The target is a bacterial DUF503 domain-containing protein.

Target sequence: MVIGAATFELEITDGVTLKDKRQVVRSLLDRLRHQLRVAAAEVDDLNSRQFATIAVVTVSNKDAVVHRTLAYANTLVTSEPRVQVMDFRTEIL

Starting binder sequence: MVEEFKKFLLSIIEKILEKYVSPPMRPKFKSVALDEAEKFVSIFKDLIEKYNLSEEEEEDLFIALASEFVVFLLAYASKLKKEDEKEKKNS

Predicted starting complex, target first:
């Protein structure tokens, strides 16, 4: 079993309130979970109106599948117009 | 399969401790992580016993729960990092 984890540090470019930020983040997490076989959650900056840190985790018997899933997760997150990716990190655990 | 799942979660704890948790915070992290692992193992066991899952369905459940467990640990490691930084300022 190979565990891949990706961490995205995001700036919310379109929100004014904490409620606005949370709607954007929830939408993004839902799309990640729905389109990919991943676990995803906001893991830091929970009370920030401007910033969010999300983690995306996938597990597979195949290293190539882990890498492709995390690459597609990055494409999905970077394609979201309401956020700017400030930092992206990956780890194989 | 239940025992295999438990062993896998325990190995995850050690990997995350090593990469994401500062040495002073490791005992607190490990205590919480072990308690949470027990809950995930219980969920896995209950679902396998309640439903007549195929081998493929058991593997899917294994992967899904392990992935959620890792997400929990990463979130908790981040929380402890913030608590550690705050304590250093107050010391």
């Amino acid at each position: 079993m190979v565990i891949g984890a990706a961490t995205f540090e995001l700036e919310i470019t379109d929100g004014v309130t904490l409620k606005d930020k949370r709607q954007v983040v929830r939408s993004l997490l839902d799309r990640l979970r729905h389109q990919l076989r991943v676990a995803a959650a906001e893991v830091d900056d929970l009370n920030s109106r401007q910033f969010a840190t999300i983690a995306v985790v996938t597990v597979s018997n195949k290293d190539a599948v882990v890498h492709r899933t995390l690459a597609y997760a990055n494409t999905l997150v970077t394609s979201e117009p309401r956020v700017q990716v400030m930092d992206f990190r990956t780890e194989i655990l | 399969m239940v025992e295999e799942f438990k062993k896998f979660l325990l190995s995850i704890i050690e990997k995350i401790l090593e990469k994401y948790v500062s040495p002073p915070m490791r005992p607190k992290f490990k205590s919480v992580a072990l308690d949470e692992a027990e809950k995930f193992v219980s969920i896995f066991k209950d679902l396998i016993e309640k439903y007549n899952l195929s081998e493929e369905e058991e593997e899917d459940l294994f992967i899904a729960l392990a992935s959620e467990f890792v997400v929990f640990l990463l979130a908790y490691a981040s929380k402890l990092k913030k608590e550690d930084e705050k304590e250093k300022k107050n010391s």

All structures and effects on binding described here come from computational prediction, not from laboratory measurement.

The predicted verdict on p.Lys19Arg + p.Phe62Asn + p.Glu68Ala + p.Ser78Trp is greatly reduced binding. In the starting binder, Lys19 engages target Glu91 and Ile92, Phe62 rests against target Met1, Glu68 against target Ala39, and Ser78 hydrogen-bonds to target Asp44. The variant cannot be placed reliably on the target, and no single substitution can be blamed. The starting binder remains the template, the best design so far.

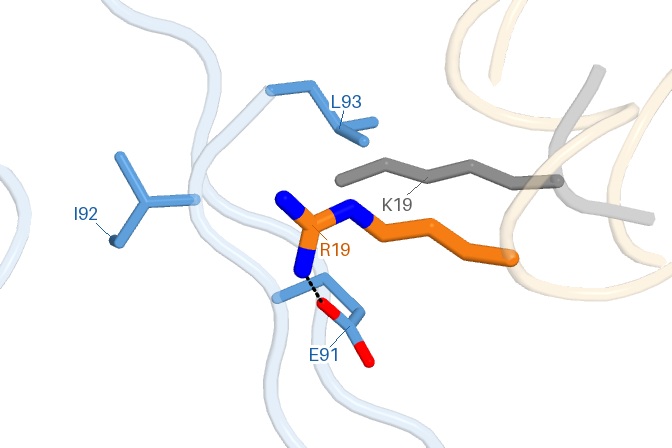
Binder p.Lys19Arg near target Glu91, Ile92 and Leu93, with the old side chain gray, the new one orange and target residues blue. Throughout, dashed lines are the polar contacts of just the one model drawn; only those that persist from model to model count as bonds in the text.

Predicted affinity after p.Ile12Tyr is sharply reduced. Ile12, in the binder's first helix, makes hydrophobic contact with target Ile3, whereas tyrosine yields no dependable model of the complex. A large ring with a polar tip may fit poorly here, and isoleucine stays.

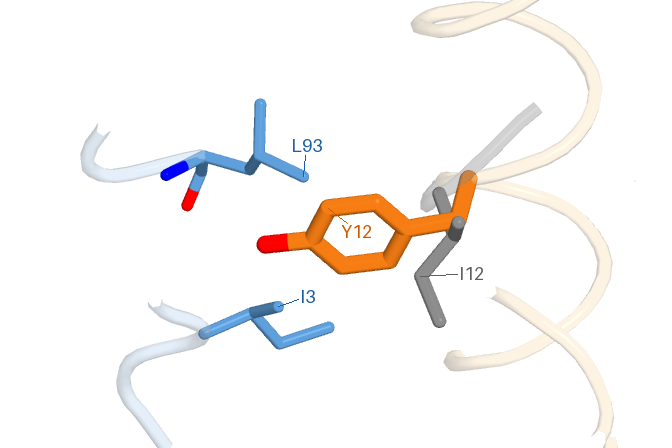
Binder p.Ile12Tyr with target Ile3 and Leu93.

If p.Lys82Arg is made, modelled binding goes up. Both residues reach from the third helix to form a salt bridge with target Asp44. The contacts do not distinguish them, although arginine's guanidinium group may engage the carboxylate more effectively. This variant becomes the template.

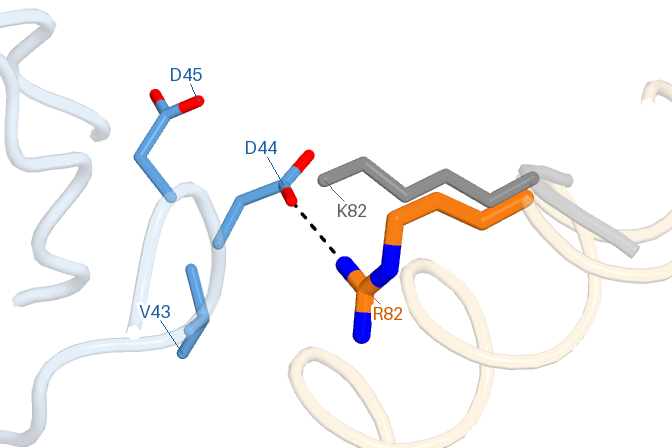
Binder p.Lys82Arg with target Val43, Asp44 and Asp45.

Under the p.Ile13Val variant, interaction with the target is expected to be essentially unaffected. Neither residue holds a lasting contact with the target, which probably explains the tolerance. Binder Lys15 gains a hydrogen bond to the backbone of target Leu93 without evident benefit, and the template stands.

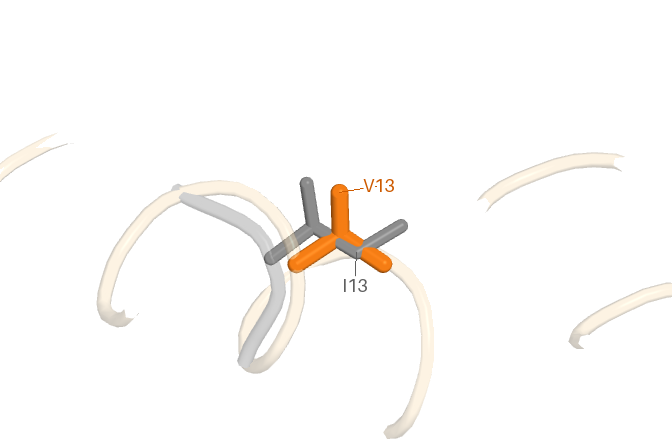
Binder p.Ile13Val, with no target residue near enough to draw.

With p.Tyr20Trp applied, predicted binding is reduced. Tyr20, in the first helix, only grazes target Glu91 and Leu93, while tryptophan lies against target Arg89 and Glu91. Binder Ile16 gains contact with target Leu93, but binder Val71 loses target Ala40. The bulky indole may suit this charged patch poorly, and it is not kept.

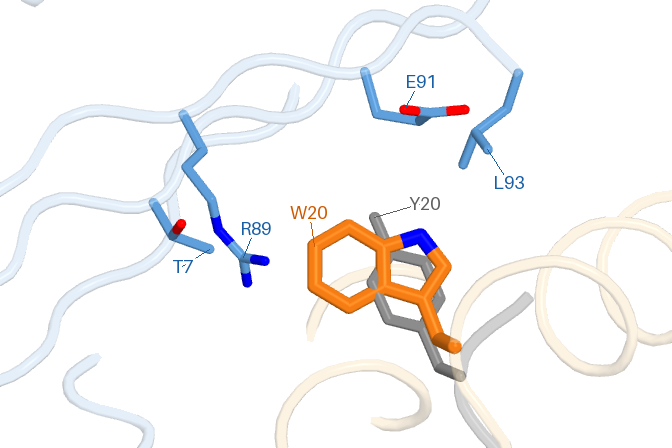
Binder p.Tyr20Trp with target Thr7, Arg89, Glu91 and Leu93.

The computed verdict on p.Ile63Leu + p.Ser67Gln is greatly improved binding. In the third helix, leucine preserves isoleucine's contacts with target Met1 and Val59. Where Ser67 hardly reaches the target, glutamine extends across Val38, Val57, Thr58 and Val59 and hydrogen-bonds to the Val59 backbone. An amide is well suited to pairing with an exposed strand backbone, making glutamine the likelier contributor, though the pair is tested together. Both enter the template.

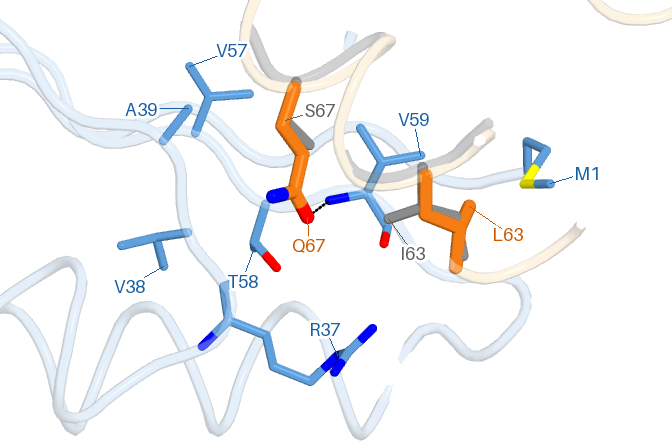
Binder p.Ile63Leu + p.Ser67Gln with target Met1, Val38, Val57, Thr58 and Val59.

Modelled affinity after p.Lys19His is about the same. This first-helix position trades a salt bridge with target Glu91 for contact with target Leu93, while binder Tyr20 settles against Glu91. The salt bridge thus appears replaceable, but the template keeps lysine.

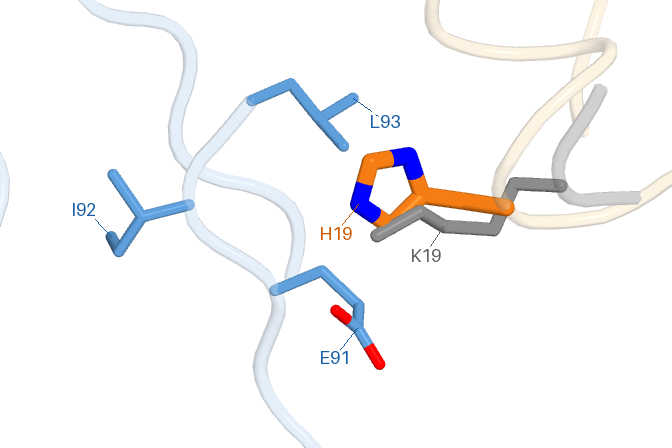
Binder p.Lys19His with target Glu91, Ile92 and Leu93.

If p.Lys19Leu is made instead, predicted binding goes down. Leucine also gives up the salt bridge, but only brushes target Glu91 and Leu93, and binder Arg82 loses a hydrogen bond to the backbone of target Val43. Unlike histidine, leucine seems to offer neither polarity nor close contact in return, and it is set aside.

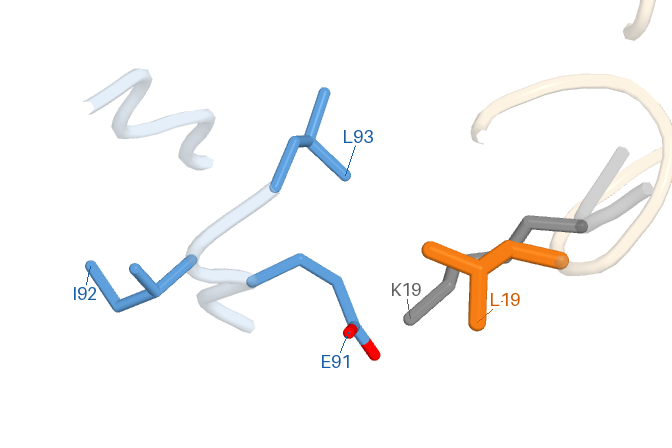
Binder p.Lys19Leu with target Glu91, Ile92 and Leu93.

Under the p.Phe8Tyr + p.Ile16Leu variant, interaction is predicted to be strongly disfavoured. In the first helix, tyrosine retains phenylalanine's contacts with target Met1, Ile3 and Val59, and Leu16 meets target Leu93 more fully than isoleucine does. These contacts do not explain the loss. Burying a hydroxyl among hydrophobic residues could be costly, but neither substitution is isolated, and neither is kept.

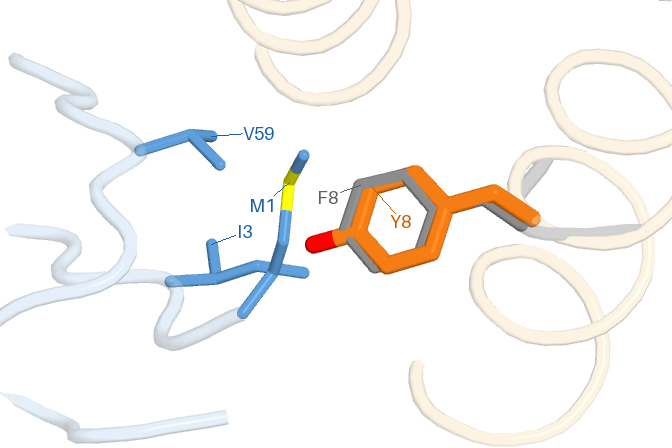
Binder p.Phe8Tyr with target Met1, Ile3 and Val59.

With p.Phe62Leu + p.Arg82Glu applied, binding is expected to fall steeply. Leucine keeps little of the ring's contact with target Met1. Glutamate puts a negative charge beside target Asp44, forfeiting the salt bridge and the hydrogen bond to target Val43. Binder Asp60 also loses its salt bridge with target Arg37. Repulsion and poorer packing may both contribute, and the template is unchanged.

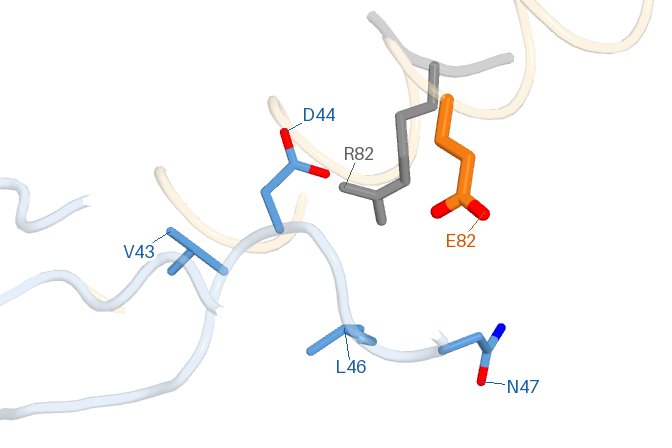
Binder p.Arg82Glu with target Val43 and Asp44.

The predicted verdict on p.Tyr20His is improved binding. Histidine sits against target Glu91 and hydrogen-bonds to it, where tyrosine makes only glancing contact. Binder Lys19 gives up Glu91 and bonds to the backbone of target Ile92. Taken with the tryptophan result, this suggests that a compact polar ring suits the site better than a large one. His20 joins the template.

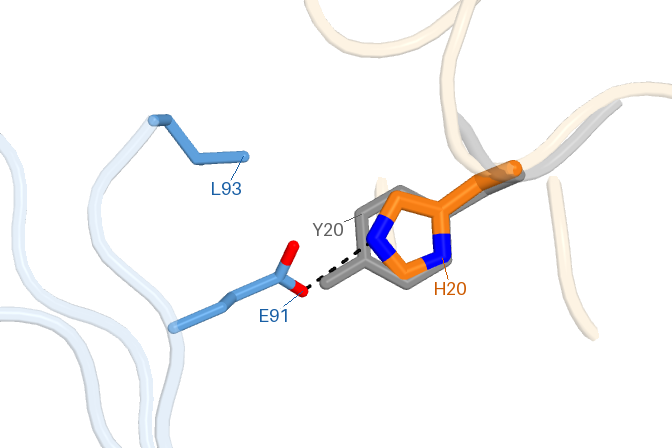
Binder p.Tyr20His with target Glu91 and Leu93.

Computed affinity after p.Ala33Gly + p.Leu47Thr + p.Leu63Ile + p.Ala75Gly is improved. Positions 33 and 47, in the second helix, have no persistent target contact before or after. The restored Ile63 still meets target Met1 and Val59, while Gly75, in the third helix, loses most of alanine's contact with target Val43. The contacts leave the gain unexplained, and all the substitutions are carried forward together.

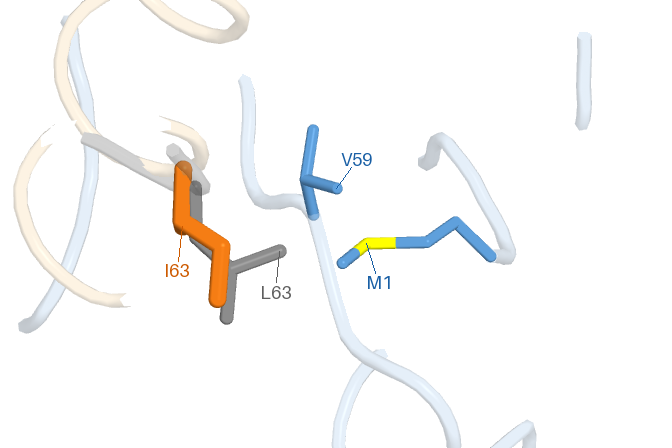
Binder p.Leu63Ile with target Met1 and Val59.

If p.Gln67Ala is made, modelled binding goes down. Glutamine spans target Val38, Ala39, Val57, Thr58 and Val59, whereas alanine reaches only Val57 and cannot form the side-chain hydrogen bond to the Val59 backbone. Binder Phe8 also loses Val59, although binder Glu59 gains a hydrogen bond to target Asn61. This supports a contribution from glutamine itself, probably through both reach and polarity, and it is retained.

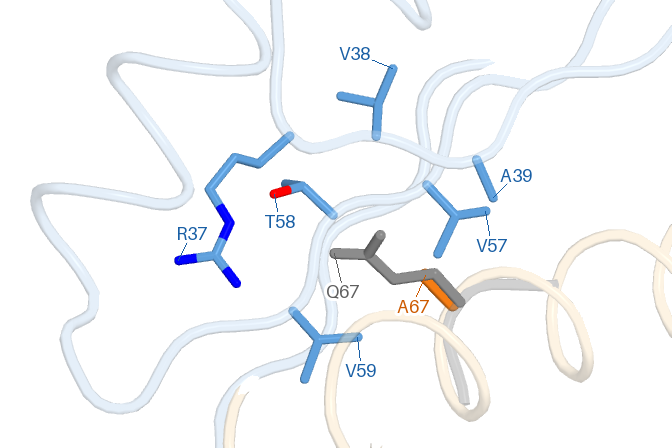
Binder p.Gln67Ala with target Val38, Ala39, Val57, Thr58 and Val59.

Under the p.Ile63Lys variant, predicted interaction is largely unaffected. Lysine still contacts target Met1 and Val59, presumably through its aliphatic stem. Binder Glu59 and Gln67 gain hydrogen bonds to target Asn61 and the Arg37 backbone, respectively, while binder Asp60 loses its salt bridge to Arg37 and Gln67 loses target Val38. These changes may offset one another, and Ile63 stays.

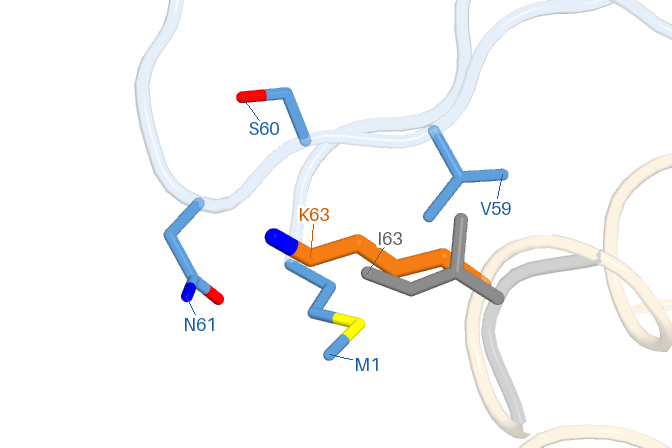
Binder p.Ile63Lys with target Met1, Val59, Ser60 and Asn61.

With p.Lys15Arg + p.Glu59Ala + p.Val70Ile + p.Val71Leu applied, modelled binding is reduced. Arg15 keeps the hydrogen bond to target Leu93, but both it and binder Ile16 lose their packing there. Ala59 drops a marginal contact with target Asn61. In the third helix, Ile70 preserves contact with target Ile3 and Val57, and Leu71 adds target Ala40 and Ala55. Looser packing at Leu93 or crowding against the strands could be responsible, and none of the substitutions is adopted.

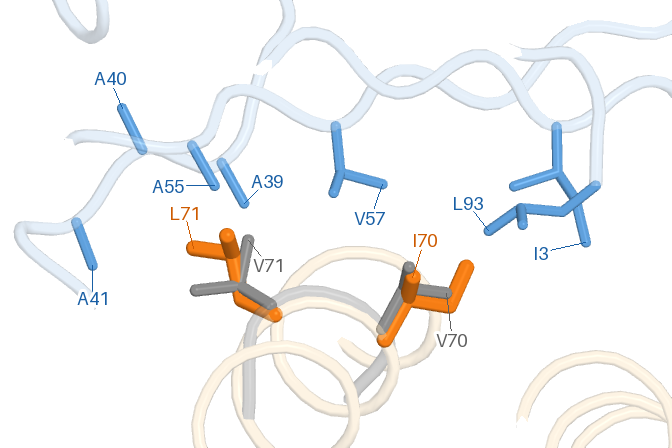
Binder p.Val70Ile + p.Val71Leu with target Ile3, Ala39, Ala40, Ala41, Ala55 and Val57.

The computed verdict on p.Val71Pro is greatly reduced binding. Valine covers target Ala39, Ala41 and Val57, but proline keeps only Val57. Binder Gln67 also loses target Val38 and Val57, and binder Phe8 loses target Val59. Lacking a backbone amide hydrogen, proline probably distorts the third helix and unseats its neighbours. The template keeps valine.

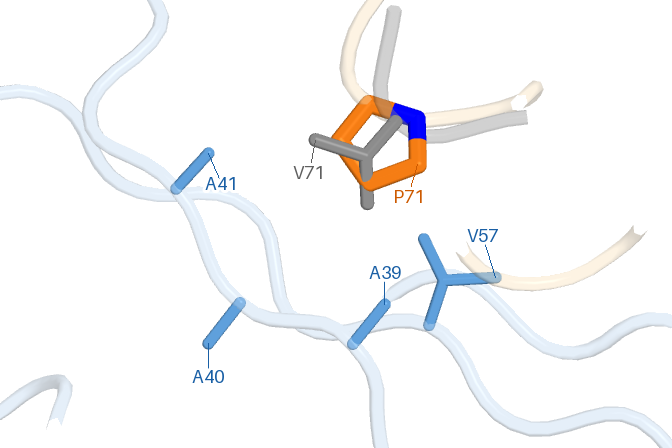
Binder p.Val71Pro with target Ala39, Ala40, Ala41 and Val57.

Predicted affinity after p.Ile12Trp + p.Arg82Asn is much lower. Tryptophan keeps target Ile3 and reaches Leu93, yet binder Lys15 and Ile16 no longer lie against Leu93, and binder Phe8 loses target Val59. Asparagine replaces the salt bridge to target Asp44 with a neutral hydrogen bond. Bulk at position 12 may displace the first helix, though its effect cannot be separated from the lost charge. Neither substitution is kept.

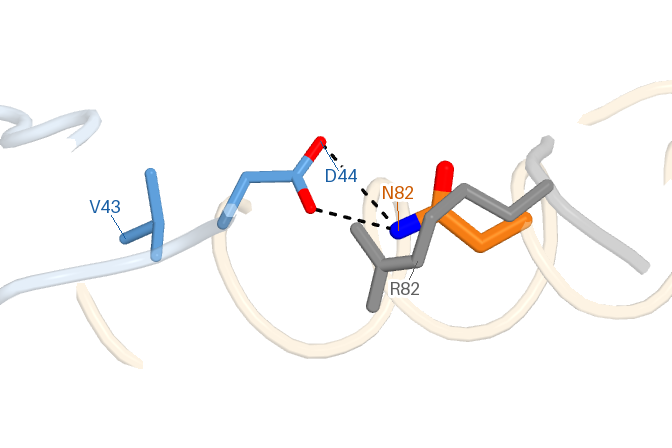
Binder p.Arg82Asn with target Val43 and Asp44.

If p.Val71Phe is made, binding is expected to drop sharply. The ring adds target Ala40, Val43 and Ala55 to valine's contacts, while binder Glu68 loses target Ala39. Despite touching more of the target, phenylalanine may hold the helix away from this alanine-rich surface, in keeping with the decline in the variant containing Leu71. The template is retained.

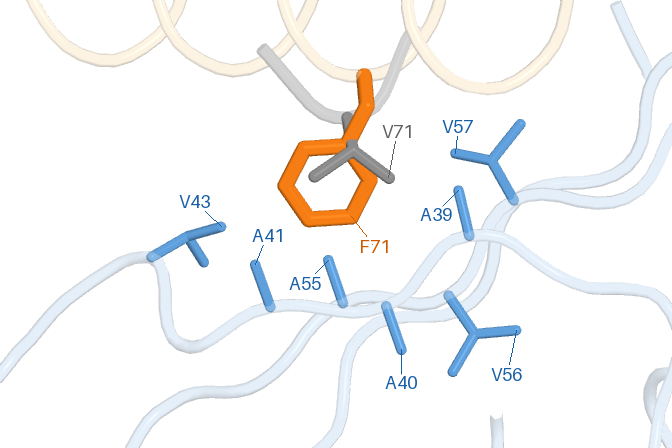
Binder p.Val71Phe with target Ala39, Ala40, Ala41, Val43, Ala55 and Val57.

The best design overall therefore carries p.Tyr20His + p.Ala33Gly + p.Leu47Thr + p.Ser67Gln + p.Ala75Gly + p.Lys82Arg. It is predicted to bind far better than the starting binder, and its interface is modelled with confidence.

Final binder sequence: MVEEFKKFLLSIIEKILEKHVSPPMRPKFKSVGLDEAEKFVSIFKDTIEKYNLSEEEEEDLFIALAQEFVVFLLGYASKLKREDEKEKKNS

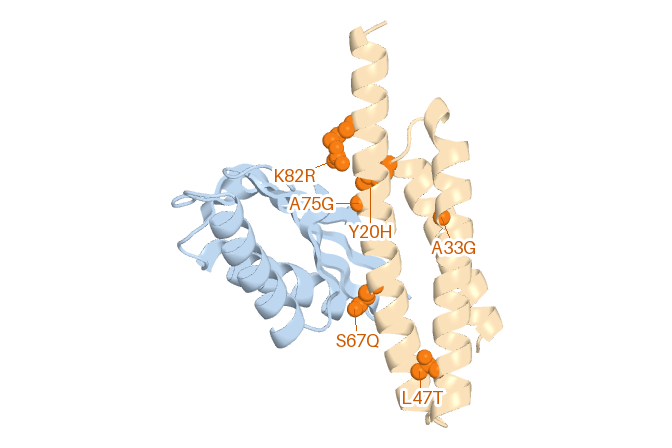
The final complex, with the target pale blue, the binder pale orange and side chains that differ from the start as orange spheres.

The predictions favour a binder whose first and third helices cover the target's strands with closely fitted hydrophobic side chains. Binder Phe8, Ile12, Phe62 and Val70 cover the patch formed by target Met1, Ile3, Val57 and Val59, while the compact Val71 suits target Ala39, Ala41 and Val57. Position 63 is more permissive, accepting isoleucine, leucine or lysine.

Around this core, the favoured polar residues are Gln67 for the backbone of target Val59, His20 for target Glu91 and Arg82 for target Asp44. Binder Lys15 and Ile16 hold target Leu93, and position 19 fares better as lysine or histidine than as leucine. The predictions argue against tyrosine at 12, tryptophan at 20, alanine at 67, and proline or phenylalanine at 71. Combined substitutions also suggest, less firmly, avoiding a hydroxyl at 8, tryptophan at 12 and loss of the positive charge at 82. On this target, fit and polar pairing appear to matter more than added bulk.